The target is a calcineurin-like phosphoesterase domain-containing protein from Labilibaculum antarcticum.

Target sequence: MQLRLKSYLYKNIRLSGYGIVPPTPFTRKDYEARDLESDVIHPQKGAYFSTTTGIVKPIPSDYFITKPSIEEQLHNIDPKSSIWICHSPPYGGKLDVSWEQTHLGSKALTNQISKRQPILSLHGHIHESPMLSGTWIEKIGESYCINPGRNAQQLHAVIIELDEKGILYSLQHTVFGNCKW

Starting minibinder: DRIVIRVAELDDDDDDDLFLVVRAEKPTDNDEDFEPVVASVDASSVNKKTTRRALAAFLEVLDELRRRR

In silico complex, binder last:
Amino acid sequence: MQLRLKSYLYKNIRLSGYGIVPPTPFTRKDYEARDLESDVIHPQKGAYFSTTTGIVKPIPSDYFITKPSIEEQLHNIDPKSSIWICHSPPYGGKLDVSWEQTHLGSKALTNQISKRQPILSLHGHIHESPMLSGTWIEKIGESYCINPGRNAQQLHAVIIELDEKGILYSLQHTVFGNCKW
Amino acid sequence: DRIVIRVAELDDDDDDDLFLVVRAEKPTDNDEDFEPVVASVDASSVNKKTTRRALAAFLEVLDELRRRR
């Protein structure tokens, strides 16, 4: 099953959403795919997917091979979208740092952001990263990439102000404060 | 005209699901509020009720934080 990129027009600002992440240690595989087309995935015992009717099935042995990679799917991102909402953070910077001090983001996403240069890309998934790396925001080229993070004690949110032309006026994190501009 | 976008990763306490919630809005004279732009990118649940509840909770907390600042 191929997952569609969703695109939303909000006034003159177009947003695209993409919810698939690279493989995780968790057993539910509905929203996971190879990051790169060349990746080889060895699923853990008990890996499964679920249907909309609630039926749970073991993944077939070719589940990840027959599913398009994140790399292949991101080639279809709407070229007019200036704001991307992608659950996985980009790979290798300060937005995808795990408790094990490893990078868990998507290389495909990093490459596509670098190529297409959206104004904003908005992420989550690796909620510990801002606390561990010291930041919730970084640039890839001129693109601002954001992971608010999350913990149990405080609401982590980023508040962004821009105009209808896409000019950014402020970037504020409710815990870490304003991004100096 | 300014557009405000709010981003958070929230859970639904009832279903223990996590959602990346994004809402864009602009000031209006009579709150011609925009339908939230929600990209559920961690959808362990496809339940529309859960998504709407997460967005409502996010907005309430942000409004409370702004009032306290």

All structures and effects on binding here come from a prediction model's assessment of the interface, not from measurement.

Problem: The binder takes isoleucine in place of Val22, alanine in place of Phe34 and alanine in place of Val61. Val22 rests on target Ile85 and Leu122, Val61 meets target Leu155, and Phe34 has no lasting contact. How does this compare with the start?

Solution: Predicted binding is improved, and this variant becomes the incumbent, the design to beat. Ile22 lies against target Tyr10 and Leu15, Ala61 keeps Leu155, and Ala34 stays clear. Binder Asp15 pairs with target Arg28, while binder Asp16 engages target His127 and takes over the Arg150 salt bridge from binder Asp11. These polar contacts may help, but no single substitution can be credited.

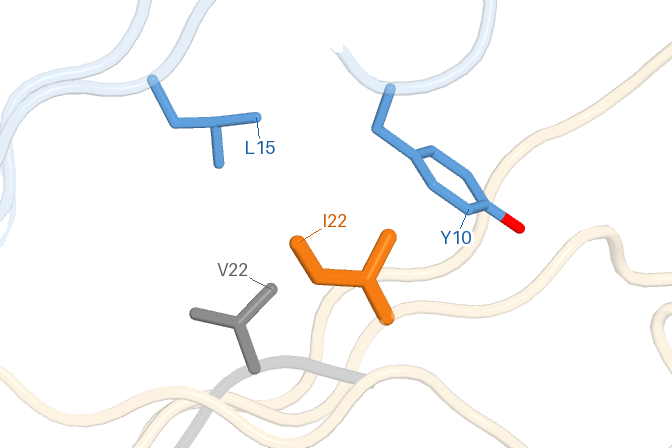
Isoleucine in place of Val22 near target Tyr10 and Leu15, with the old side chain gray, the new one orange and target residues blue. Each close-up shows one of several predicted models, with close polar atoms joined by dashes; the description keeps to bonds found in a majority of the models.

Problem: What follows from arginine in place of the binder's Ala8, a strand residue that sits against target Ala157?

Solution: Computed binding goes down sharply, and the model cannot place the binder with confidence. A long, charged side chain probably does not fit where a methyl group did.

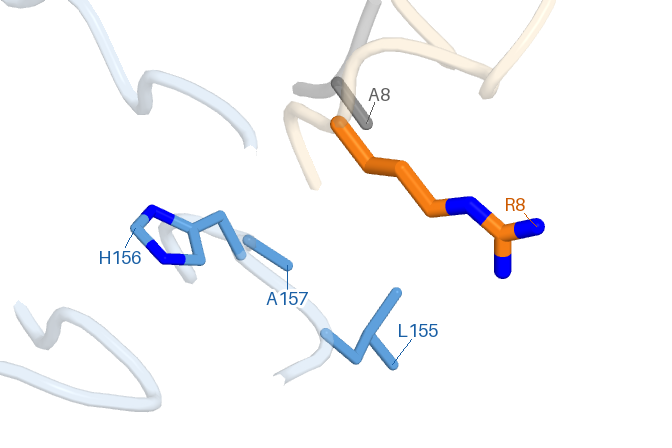
Arginine in place of Ala8, with target Leu155, His156 and Ala157.

Problem: Binder Asp1 lies near the similarly charged target Glu164, and Asp15 forms a salt bridge with target Arg28. What do histidine in place of Asp1 and serine in place of Asp15 do?

Solution: The pair is predicted to be damaging. His1 only grazes the target, and Ser15 finds no regular partner. Losing the salt bridge may outweigh any relief of repulsion at the terminus.

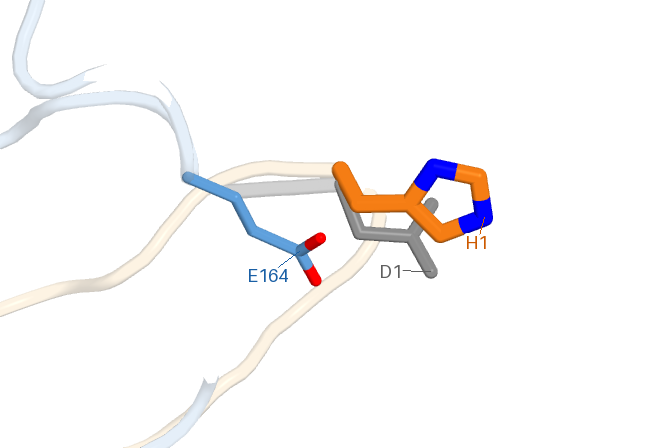
Histidine in place of Asp1, beside target Glu164.

Problem: The binder receives alanine in place of Leu10, which brushes target Arg150, and serine in place of Leu65, a helix residue against target Thr174. How does it fare?

Solution: The variant underperforms in silico. Ala10 still just skims Arg150, but Ser65 loses hold of the target. The binder shifts, and its Asp15 and Asp16 lose their polar contacts. A small polar residue at 65 may anchor the helix poorly, though Ala10 could also contribute.

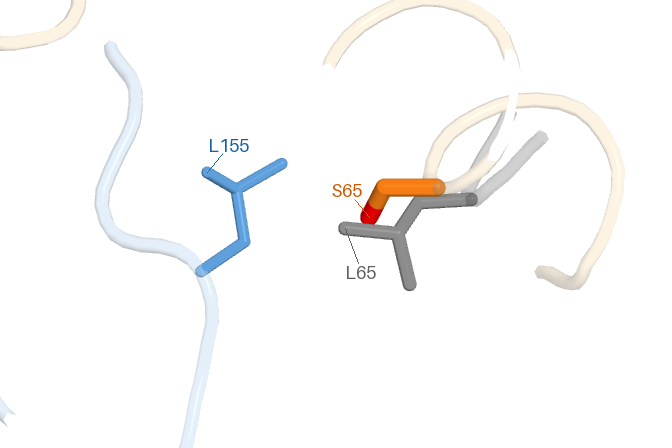
Serine in place of Leu65, with target Leu155.

Problem: What about tryptophan in place of the binder's Leu65, the residue that touches target Thr174?

Solution: The modelled interaction gets stronger, making this the incumbent. Trp65 spreads across target Ile159, Gln172 and Thr174 and hydrogen-bonds to the Thr174 backbone. The indole ring offers both a broad face and a hydrogen-bond donor, which likely suits this partly polar patch.

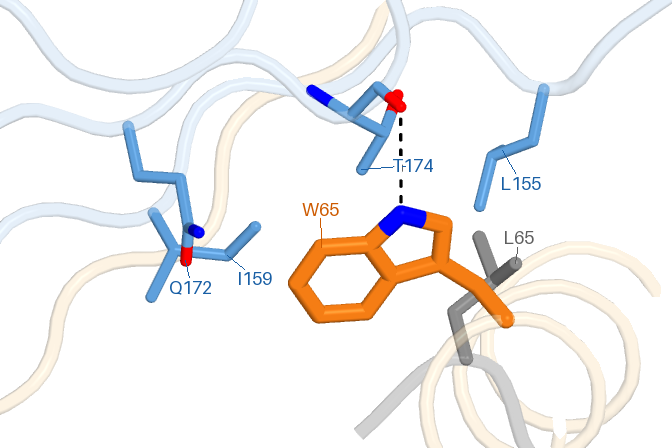
Tryptophan in place of Leu65, among target Leu155, Ile159, Gln172 and Thr174.

Problem: Binder Ile5 pairs its backbone with target Ile160 and nestles against Ile160 and Leu162. Does leucine in place of Ile5 matter?

Solution: Predicted binding is essentially unchanged, so the incumbent stays. Leu5 keeps the same hydrogen bonding and packing, suggesting that either isomer fills this hydrophobic site.

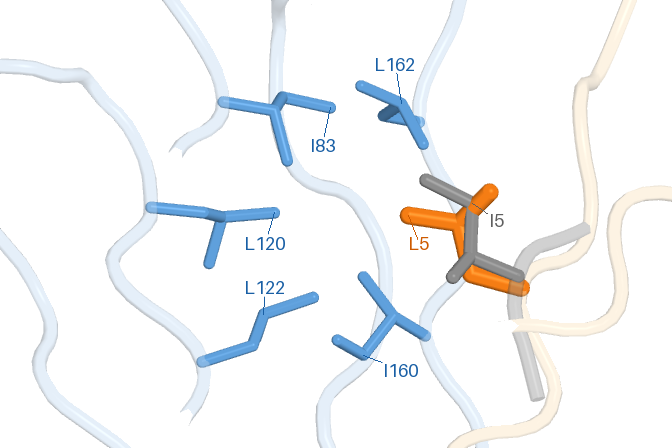
Leucine in place of Ile5, near target Leu122, Ile160 and Leu162.

Problem: Binder Val4 lightly touches target Ile159, Ile160 and Glu161, while Asp33 makes a salt bridge with target Lys11. What is the effect of isoleucine in place of Val4 and valine in place of Asp33?

Solution: The pair is predicted to be tolerated, with no gain, and is not kept. Ile4 leans on Glu161, and Val33 lets go of Lys11. Either that salt bridge is worth little or the new packing offsets it.

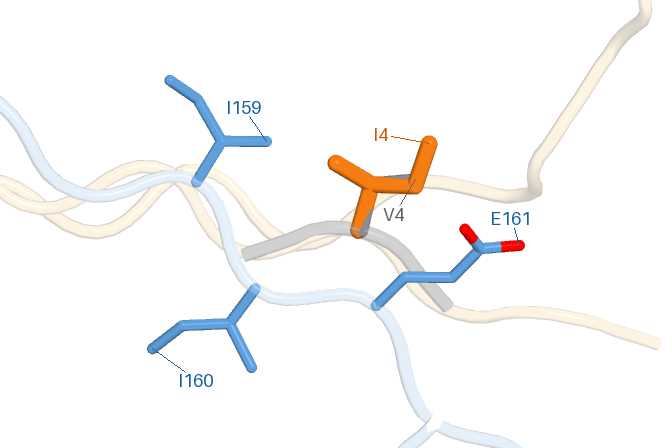
Isoleucine in place of Val4, with target Ile159, Ile160 and Glu161.

Problem: A variant has valine in place of Arg6, which lies on target Ile159, and glycine in place of Asp42, a binder loop residue that grazes target His87. What happens?

Solution: Computed binding goes up, and both substitutions enter the incumbent. Val6 retains Ile159, and the Gly42 backbone hydrogen-bonds to target Gln2. Valine favors strands and matches a nonpolar neighbor, while glycine may let the loop adjust. Either could be responsible.

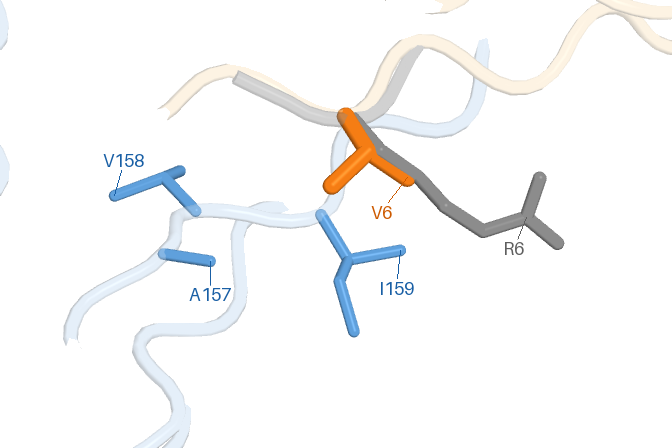
Valine in place of Arg6, with target Ala157, Val158 and Ile159.

Problem: Binder Glu25 is near the like charge of target Glu161, Ala39 contacts target Leu3, and Arg69 skims target Gln172. What comes of glutamine in place of Glu25, valine in place of Ala39 and lysine in place of Arg69?

Solution: Computed binding holds about level, and the incumbent stands. Gln25 has no steady partner, Val39 reaches target Met1 as well as Leu3, and Lys69 hydrogen-bonds to Gln172. These apparent gains bring no net benefit, perhaps because binder Ile22 slips off target Leu15.

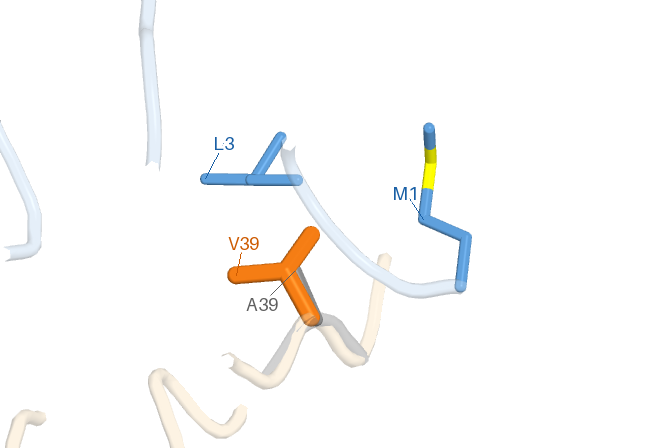
Valine in place of Ala39, beside target Met1 and Leu3.

Problem: Binder Glu9 hydrogen-bonds to target His87, His127 and the His125 backbone, and Ala61 touches target Leu155. How do isoleucine in place of Glu9 and leucine in place of Ala61 perform?

Solution: Predicted binding is reduced. Ile9 contacts target Gly124, His127, Gly149 and Arg150 but offers no side-chain hydrogen bonds, and Leu61 still meets Leu155. Binder Asp16 also loses its salt bridge to Arg150. Removing a carboxylate from the histidine cluster is the likelier cause, though the bulkier Leu61 may share the blame.

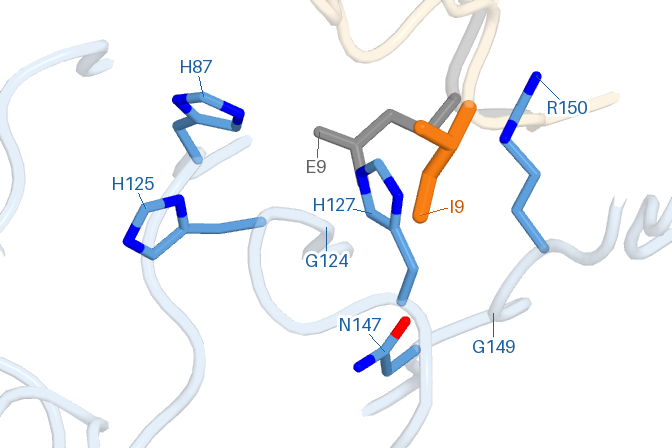
Isoleucine in place of Glu9, with target His87, His125, His127 and Arg150.

Problem: Binder Arg2 lies along target Tyr169 and forms a salt bridge with target Glu161. What does lysine in place of Arg2 do?

Solution: The modelled interaction stays about as strong, and Arg2 remains. Lys2 keeps Tyr169 but not Glu161, so this salt bridge appears dispensable.

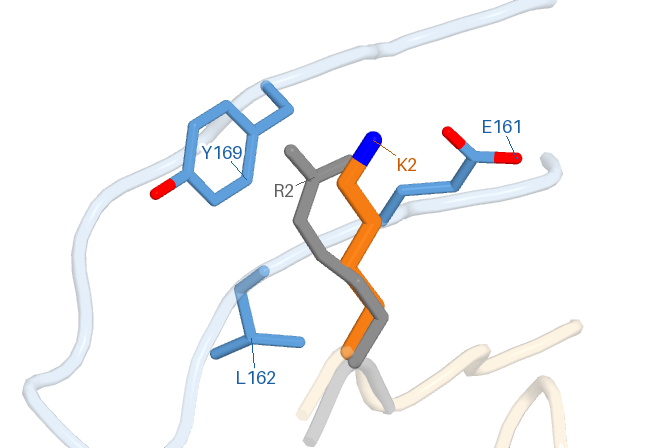
Lysine in place of Arg2, near target Glu161 and Tyr169.

Problem: Binder Ile5 rests on target Ile160 and Leu162, and Glu9 bonds to the target's histidine cluster. What results from glutamate in place of Ile5 with isoleucine in place of Glu9?

Solution: The combination is predicted to be severely damaging. Glu5 hardly touches the target, Ile9 has no stable contact, and the backbone pairing of binder residues 5 and 7 with target Ile160 and Val158 is lost. The earlier Ile9 variant suffered less, suggesting that a charge in the hydrophobic site adds harm by prying the strands apart.

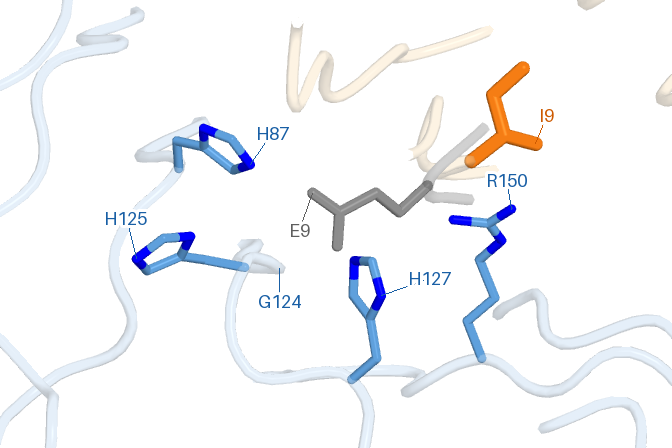
Isoleucine in place of Glu9, shown with target His87, Gly124, His125 and His127.

Problem: The binder's helix meets target Leu155 through Leu62. How does methionine in place of Leu62 compare?

Solution: It performs about equally in silico and is not carried forward. Met62 settles on target Ile159 instead, apparently trading one hydrophobic contact for another.

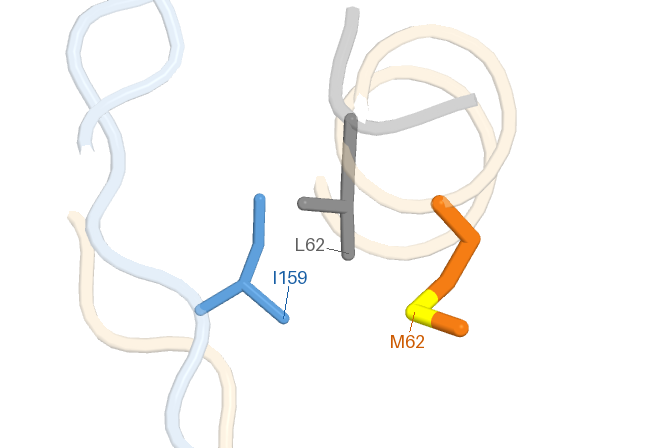
Methionine in place of Leu62, beside target Ile159.

Problem: Leucine in place of Ile5 returns, now in a binder carrying Val6 and Gly42. Ile5 still contacts target Ile160 and Leu162. What is the outcome here?

Solution: Leucine is again predicted to be tolerated, without displacing the incumbent. It preserves the backbone pairing with Ile160 and packs against Leu162, which seems sufficient.

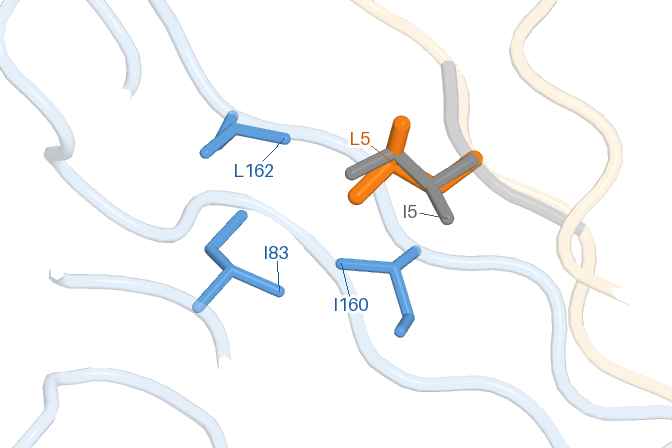
Leucine in place of Ile5, with target Ile83, Ile160 and Leu162.

Problem: Binder Ser40 makes backbone hydrogen bonds with target Met1 and Leu3, and Ala43 touches target Tyr31. What do lysine in place of Ser40 and glutamate in place of Ala43 bring?

Solution: Predicted binding barely moves, and neither is adopted. Lys40 keeps the backbone bonds, which need no particular side chain. Glu43 adds a hydrogen bond to Tyr31, possibly worth little in competition with water.

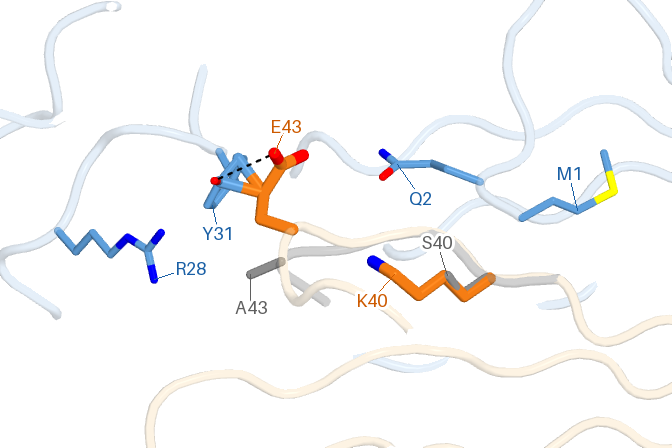
Lysine in place of Ser40 and glutamate in place of Ala43, with target Met1, Gln2, Arg28 and Tyr31.

Problem: Binder Leu18 sits against target Ile85, His87 and His123. What is the effect of aspartate in place of Leu18?

Solution: This variant outperforms the incumbent in silico and replaces it. Asp18 hydrogen-bonds to target His127 and forms a salt bridge with target Arg150, taking over from binder Asp16. Binder Leu20 now covers His87 and His123, and binder Asp17 pairs with target Arg28. A carboxylate on a strand may serve this basic patch better than one on a loop, while Leu20 makes up the packing.

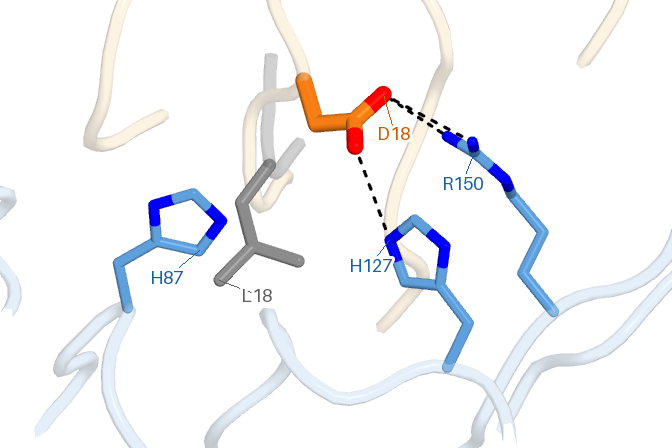
Aspartate in place of Leu18, with target His87, His127 and Arg150.

Problem: Binder Ile5 pairs with target Ile160 and touches Leu162, while Asp17 holds a salt bridge to target Arg28. What about leucine in place of Ile5 with histidine in place of Asp17?

Solution: Predicted binding is about unchanged, so the incumbent is retained. Leu5 keeps the pairing and contacts both Ile160 and Leu162. His17 gives up Arg28 and rests on target Tyr31, which may compensate.

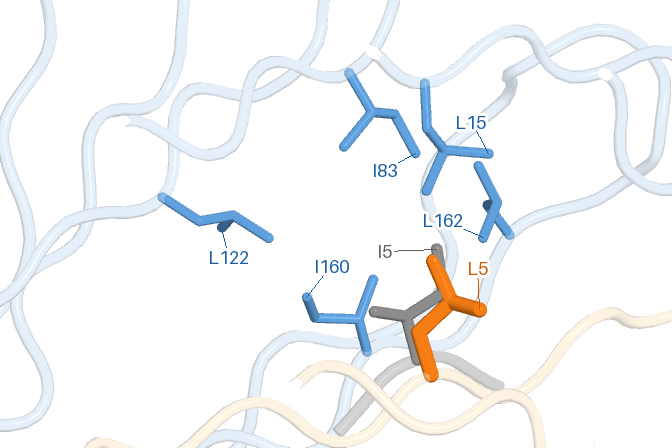
Leucine in place of Ile5, among target Leu15, Leu122, Ile160 and Leu162.

The best design overall is the Asp18 variant, which also carries Val6, Ile22, Ala34, Gly42, Ala61 and Trp65. Its predicted binding is far better than the starting binder's, and its interface is modelled with confidence.

Final sequence: DRIVIVVAELDDDDDDDDFLVIRAEKPTDNDEDAEPVVASVGASSVNKKTTRRALAAFLEALDEWRRRR

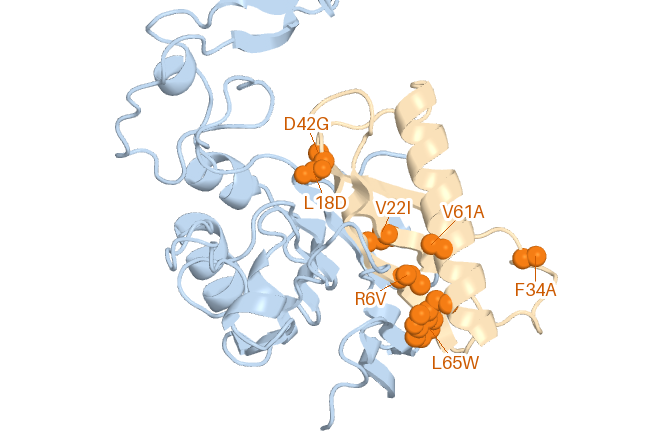
The final complex, with the target pale blue, the binder pale orange and side chains that differ from the start as orange spheres.

The predictions favor a binder whose first strand pairs with target Val158, Ile160 and Leu162, using hydrophobic side chains at binder positions 3, 5 and 7 and a small one at 8. Isoleucine and leucine both serve at 5. The binder's third strand pairs with target Met1 and Leu3, while its Leu20, Ile22 and Val41 cover target Ile85.

Around the target's histidines and Arg150, the predictions favor acidic side chains at binder positions 9 and 18. On the helix, they favor tryptophan at 65, against target Ile159, Gln172 and Thr174, with nonpolar neighbors at 58, 61 and 62 near target Leu155.

Arginine at binder position 8 is the clearest thing to avoid. Glutamate at 5, isoleucine at 9, serine at 65 and serine at 15 also look unfavorable, though each appears only alongside another substitution. Extra hydrogen bonds at the binder's edges bring little predicted benefit.